The target was the SseB protein N-terminal domain-containing protein from Eubacteriales.

Target sequence: MDEYKNFTEEMLKDGSTLCYLKHRFLSKKTREQLDWLLACLRDSVLIVPTLPVSGKPDFLESDDGVRFLPVFSQEKQLPPDYMEEFDLRRMGIEECVGLAKEYPDCSGLVLDGFTEAMIIEYDLTDAILRIPSRLHPKEEEKGDAEA

Starting Fv (numbered sequentially per chain; H: marks heavy, L: light, and target residues have no prefix): VH: QVQLQQSDAELVKPGASVKISCKASGYTSTNYFVHWAKQKPEQGLEWIGYIIPEEGSTKYNEKFKGKATLTADKSSSTAYMQLNSLTSEDSAVYFCKRTIVDHWGQGTTLTVSS VL: DIQMTQSPASLSVSVGETVTITCRASENIDKKLAWYQQKQGKSPQLLVYAASRLVDGVPSRFSGSGSGTQYSLKINSLQSEDFGSYYCQHAYNYPRTFGGGTRLEIK

Computed backbone of the complex, before any changes:
Amino acid sequence: MDEYKNFTEEMLKDGSTLCYLKHRFLSKKTREQLDWLLACLRDSVLIVPTLPVSGKPDFLESDDGVRFLPVFSQEKQLPPDYMEEFDLRRMGIEECVGLAKEYPDCSGLVLDGFTEAMIIEYDLTDAILRIPSRLHPKEEEKGDAEA
Amino acid sequence: QVQLQQSDAELVKPGASVKISCKASGYTSTNYFVHWAKQKPEQGLEWIGYIIPEEGSTKYNEKFKGKATLTADKSSSTAYMQLNSLTSEDSAVYFCKRTIVDHWGQGTTLTVSS
Amino acid sequence: DIQMTQSPASLSVSVGETVTITCRASENIDKKLAWYQQKQGKSPQLLVYAASRLVDGVPSRFSGSGSGTQYSLKINSLQSEDFGSYYCQHAYNYPRTFGGGTRLEIK
């Protein structure tokens, strides 16, 4: 029985469940741990640093020059400059992907990029978005113009 | 590791202008802030303003509008602060600080003598 | 502009004592408060951000606390290298004003 597919709002509210499941997957790399992590990401609220005036996000470059939108599971994952200088927006994964795609040189997301980082490229974000939302049932979510 | 190197101390006459540099090395972020602060010996720290070198965007403390002009050269990773119409009240140590790595430059001492 | 009232302005203490420095903001700054240490002739160094988060490498004898308008930096079991000046600065909005500073001296 798939008991973890029923994440509640309370379980996801501070990002600790997401951070734990990320750690478990990166440690073990099993299909089961990945499935739990992706299901958690589907309904998680992520922290996105944006510039205070323009509202533009920052980007982090990998060693090979590829750019990613930084997103965070918890406030404690943020470095001082993101905590002090940026506006911290709270966004679901669909909104994060939408924001990243506004920038043609952005290749996906990076979760918790200053600690235990996980790159989430668009093929993986597509897989996440195919998972039905448990906190936003399909008929209400599709018809309500959910933000 | 980001390092911030500021230009050398300056001794200038009243009414002159000076341009202080802050050169950065090493970073992974595309949108970072360079802040500037003033410190007089018996007085504390005052925030002057910031520049975001990637965009050229600036914000100033109202006290320093017209006195300070912040610019940046992305190709050399250098931020600049120009101080105009210098008076003895401008004599101070000036610091730059980047917000990605919590490091301050070593400070640039400006002495304006009559 | 948000004014930061820091106290005491100076403090004379012995090694091993516990010190508390306070910083009061003129309005709620929602824990967006940093603490800096500045040793004679040096640039400031960040100790604490977001009111209570210690920068990596800062000794655990330092701790920050507070919310709303009231904030504190505590130094347990003071060491000889802790003498110098301390400043708070808010990061809630602009201008990013500093407290007036606290000079911590050897008794």

All structures and binding effects here were computed, not measured in a laboratory.

The first candidate, L:Y49L, was predicted to be strongly deleterious. This framework tyrosine had rested against P79, P80 and M83 and hydrogen-bonded to the L78 backbone. Leucine lacks both the ring and the hydroxyl, which may explain why no reliable binding mode emerged.

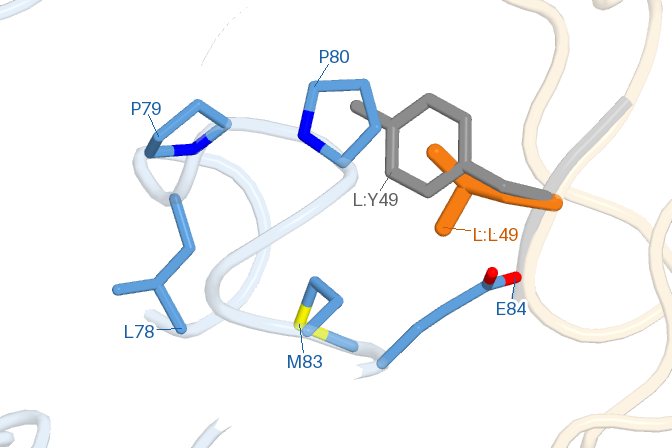
L:Y49L beside L78, P79, P80 and M83, with the old side chain gray, the new one orange and target residues blue. Throughout, dashed lines are the polar contacts of just the one model drawn; the discussion ignores those that don't recur across predictions.

With L:K32Y and L:Y94R, the modelled interface deteriorated sharply. L:K32 in CDR-L1 had only grazed M83, while L:Y94 in CDR-L3 had hydrogen-bonded to E85. The candidate could not be placed with confidence, and neither replacement could be singled out.

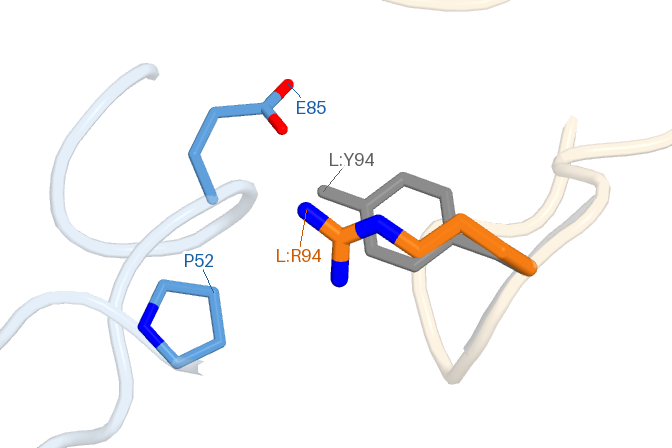
L:Y94R near P52 and E85, superimposed on the incumbent's pose.

L:Y49R was predicted to be deleterious. Arginine can donate hydrogen bonds, but no dependable pose resulted. Together with the leucine result, this suggested that the proline and methionine surface preferred an aromatic ring.

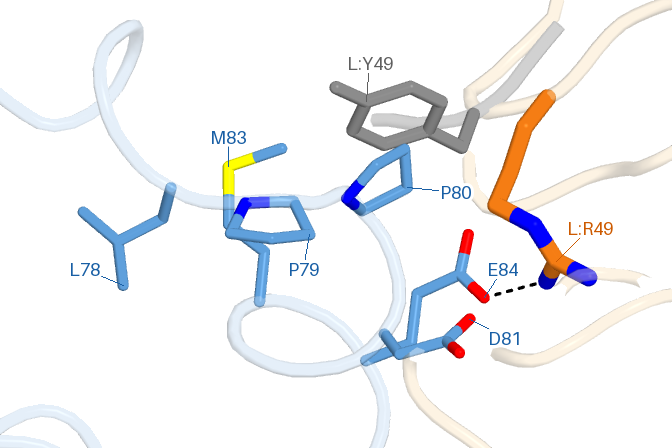
L:Y49R with L78, P79, P80 and M83.

Combining H:Y50D with L:R96H made the modelled interface deteriorate badly. H:Y50 in CDR-H2 had lightly brushed P52 and V53, and L:R96 in CDR-L3 had formed a salt bridge with E85 and a hydrogen bond to the E84 backbone. The pose became uncertain. Adding an acid while removing a positive charge plausibly suited this acidic region poorly.

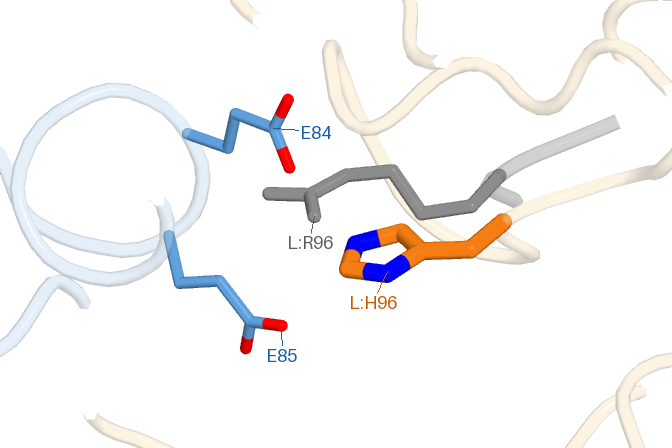
L:R96H next to E84 and E85.

H:T28F plus H:S29W, both in CDR-H1, was predicted to be deleterious. H:T28 had paired backbone to backbone with E61, and H:S29 had hydrogen-bonded to D58. Bulky rings may have crowded this close polar fit, though there was no trustworthy pose to confirm it.

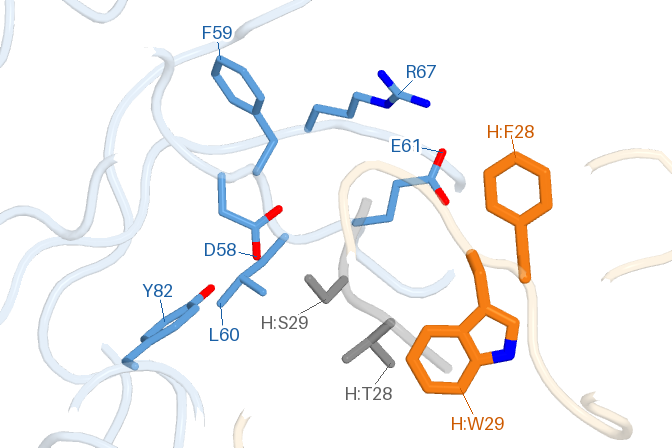
H:T28F and H:S29W near D58, F59 and E61, overlaid on the incumbent's pose.

The pair H:D102L and L:R53K came out neutral in the prediction, so the starting design remained the incumbent. In CDR-H3, leucine packed against P80, which aspartate had hardly reached, and H:K97 gained a salt bridge with D81. In CDR-L2, however, lysine lacked arginine's hydrogen bond to the E75 backbone, and L:Y49 lost L78 and P79. Gains and losses apparently cancelled.

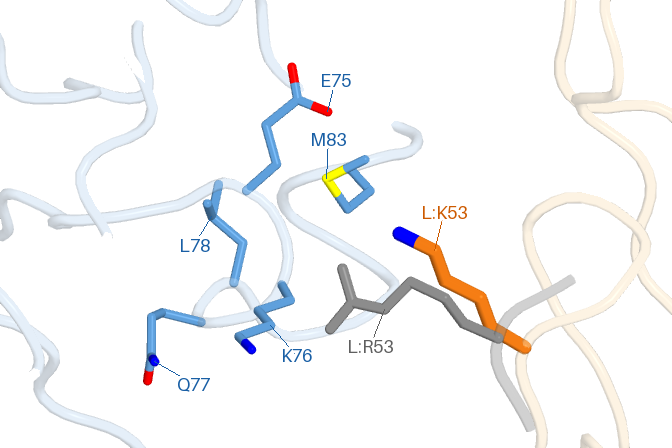
L:R53K with E75, K76 and M83.

The next candidate carried H:N31G, H:I100L, H:D102P and L:Y94R, and the modelled interface improved greatly. In CDR-H3, H:I100 had lain against D81, whereas leucine reached the hydrophobic P79, Y82 and F114 and hydrogen-bonded to D81 through its backbone. H:G31 in CDR-H1 kept the backbone bond to D58 but gave up asparagine's other contacts with L51, P57 and D58. Neither H:P102 nor L:R94 made a lasting contact. Elsewhere, H:K97 paired with D81, H:I52 met P52 and H:E55 met S54. The leucine packing was a plausible contributor, but credit could not be divided, and all four replacements passed into the new incumbent.

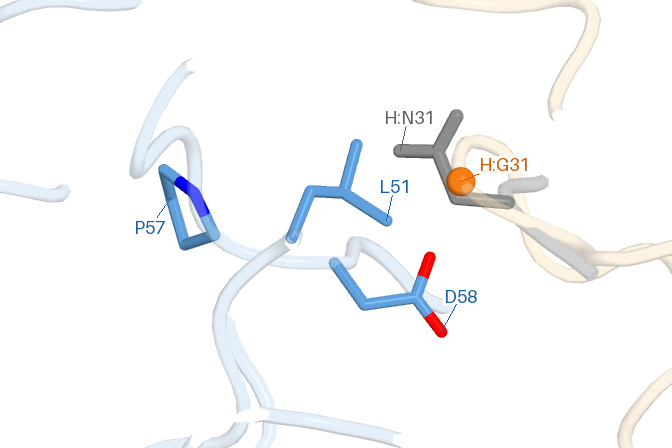
H:N31G beside L51, P57 and D58.

For H:L100T, the prediction was strongly deleterious. Threonine touched the same target residues as leucine, so the local contacts did not explain the drop. Its hydroxyl may have been unwelcome among nonpolar groups. CDR-H2 also lost its hold on P52, S54 and K56.

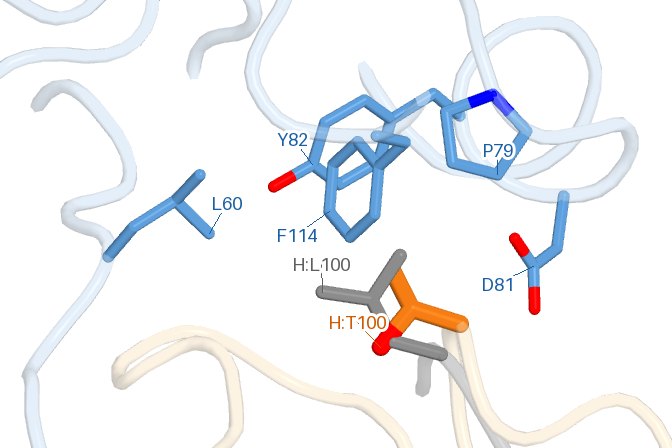
H:L100T among P79, D81, Y82 and F114.

The modelled interface deteriorated with H:L100A, though less severely. Alanine retained only P79, losing Y82, F114 and the bond to D81, and CDR-H2 again loosened. The site seemed to favor a side chain both nonpolar and large enough to fill it.

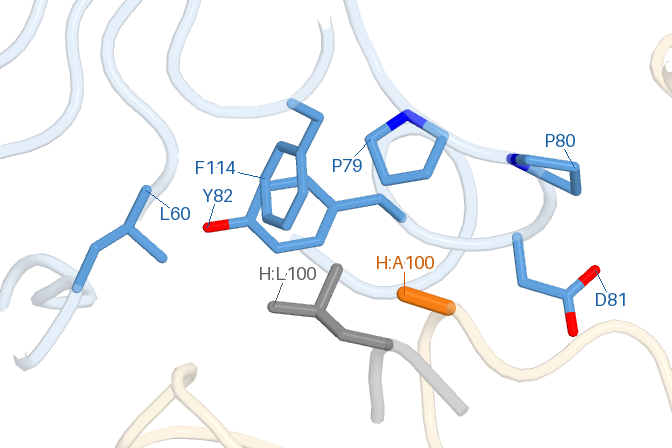
H:L100A with P79, D81, Y82 and F114.

L:A91S with L:R96F, both in CDR-L3, was predicted to be beneficial and became the incumbent. Serine lay against E84 just as alanine had. Phenylalanine only skimmed E84 and gave up arginine's salt bridge with E85, but H:K97 now paired with that glutamate. Apparently the charge partner for E85 could come from either chain, although neither replacement was tested alone.

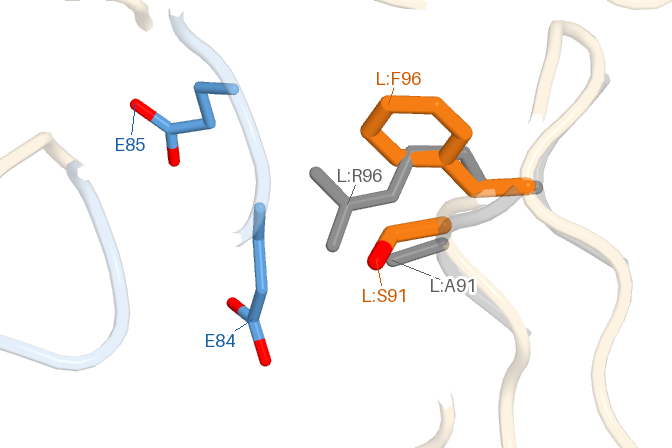
L:R96F and L:A91S alongside E84 and E85.

Under L:R53T and L:S91N, the modelled interface deteriorated. L:R53 had held E75 through a salt bridge and a backbone hydrogen bond and had packed against K76, while threonine made no stable contact. Asparagine still touched E84. Either the lost contacts or the extra bulk at L:91 could have been responsible.

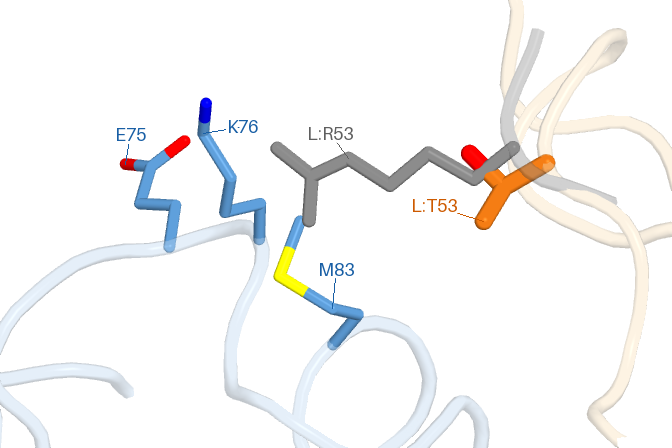
L:R53T near E75 and K76.

A candidate with H:T28K, H:T99P, L:R53K and L:S91G was predicted to be highly deleterious. The outgoing residues had contacted, respectively, E61, E85 and F86, E75 and K76, and E84. Proline could not reproduce the hydroxyl of H:T99, a residue that had hydrogen-bonded to E85, but with no credible pose and several changes the cause stayed open.

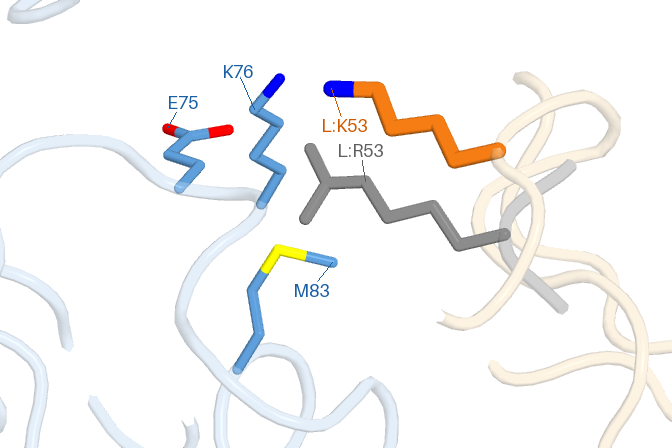
L:R53K facing E75 and K76.

L:P95I alone improved the modelled interface and was carried forward. Neither residue at this CDR-L3 position made steady contact with the target. Its neighbors did, however: L:R94 gained packing against P52 and a salt bridge with D87, and L:F96 settled onto E84, while H:H35 lost its packing against E85. Removing proline's constraint probably let the loop present these side chains better.

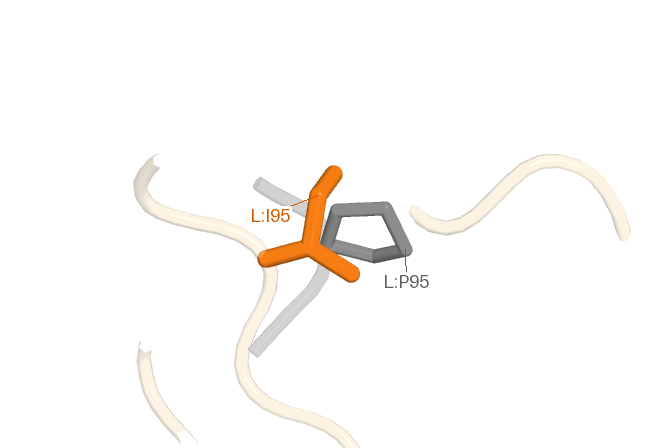
L:P95I, with no target residue near enough to be drawn.

The combination of H:S29A, H:R98P, H:T99I and L:Y49L was predicted to be markedly deleterious. H:A29 lost serine's hydrogen bond to D58. H:I99 packed against D81, E85 and F86 but lacked threonine's hydrogen bond to E85, and H:P98 lost a faint contact with D81. L:L49 kept P80 but exchanged M83 for D81. The salt bridges from H:K97 to E85 and from H:E54 to K56 also disappeared. New packing seemingly failed to repay the lost polar contacts.

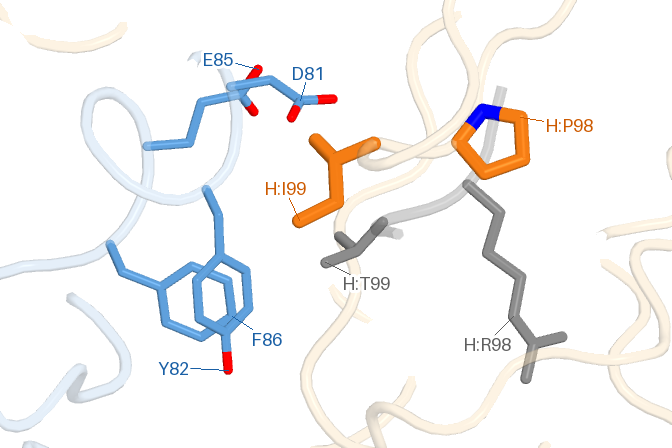
H:T99I and H:R98P with D81, Y82, E85 and F86.

L:R53L was predicted to be neutral, and the incumbent stayed. Leucine lost all of arginine's contacts with E75 and K76, so these appeared dispensable. That cast some suspicion on L:S91N in the earlier pair, though threonine and leucine need not behave alike.

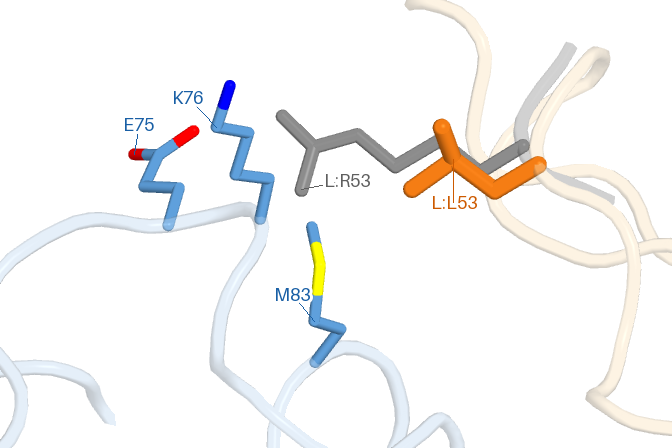
L:R53L beside E75 and K76.

The best design overall was the L:P95I candidate, with a confidently modelled interface greatly improved over the start. It carried H:N31G, H:I100L, H:D102P, L:A91S, L:Y94R, L:P95I and L:R96F.

Final sequence: VH: QVQLQQSDAELVKPGASVKISCKASGYTSTGYFVHWAKQKPEQGLEWIGYIIPEEGSTKYNEKFKGKATLTADKSSSTAYMQLNSLTSEDSAVYFCKRTLVPHWGQGTTLTVSS VL: DIQMTQSPASLSVSVGETVTITCRASENIDKKLAWYQQKQGKSPQLLVYAASRLVDGVPSRFSGSGSGTQYSLKINSLQSEDFGSYYCQHSYNRIFTFGGGTRLEIK

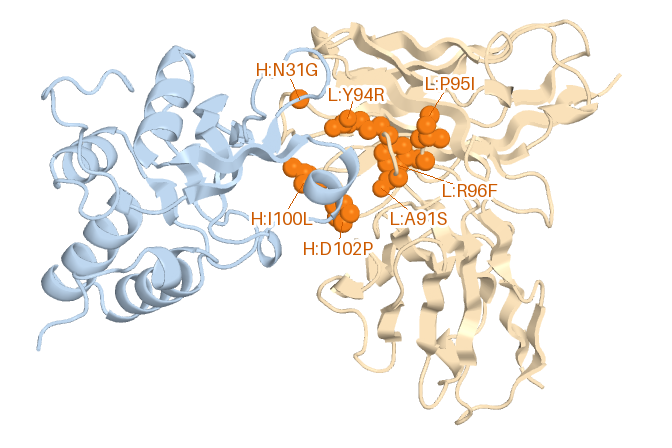
The whole final complex, with the target pale blue, the binder pale orange and side chains differing from the start as orange spheres.

Overall, the predictions favored a sizeable nonpolar side chain at H:100 against P79, Y82 and F114, tyrosine at L:49 over P80 and M83, and isoleucine over proline at L:95. These preferences rested on single replacements. In the best model, the target's acids were met by positive or hydrogen-bonding partners: H:K97 for D81 and E85, H:H35 and H:T99 for E85, and L:R94 for D87. Small polar residues at H:28 to H:30 followed the backbone and side chains from D58 to E61, H:F33 covered P52 and F86, and CDR-H2 engaged L51 to K56. L:53 tolerated leucine despite arginine's salt bridge.

The predictions disfavored threonine or alanine at H:100 and leucine or arginine at L:49. On weaker evidence from combined replacements, they also disfavored bulky rings at H:28 and H:29, losing the hydroxyl at H:99, and enlarging L:91 to asparagine.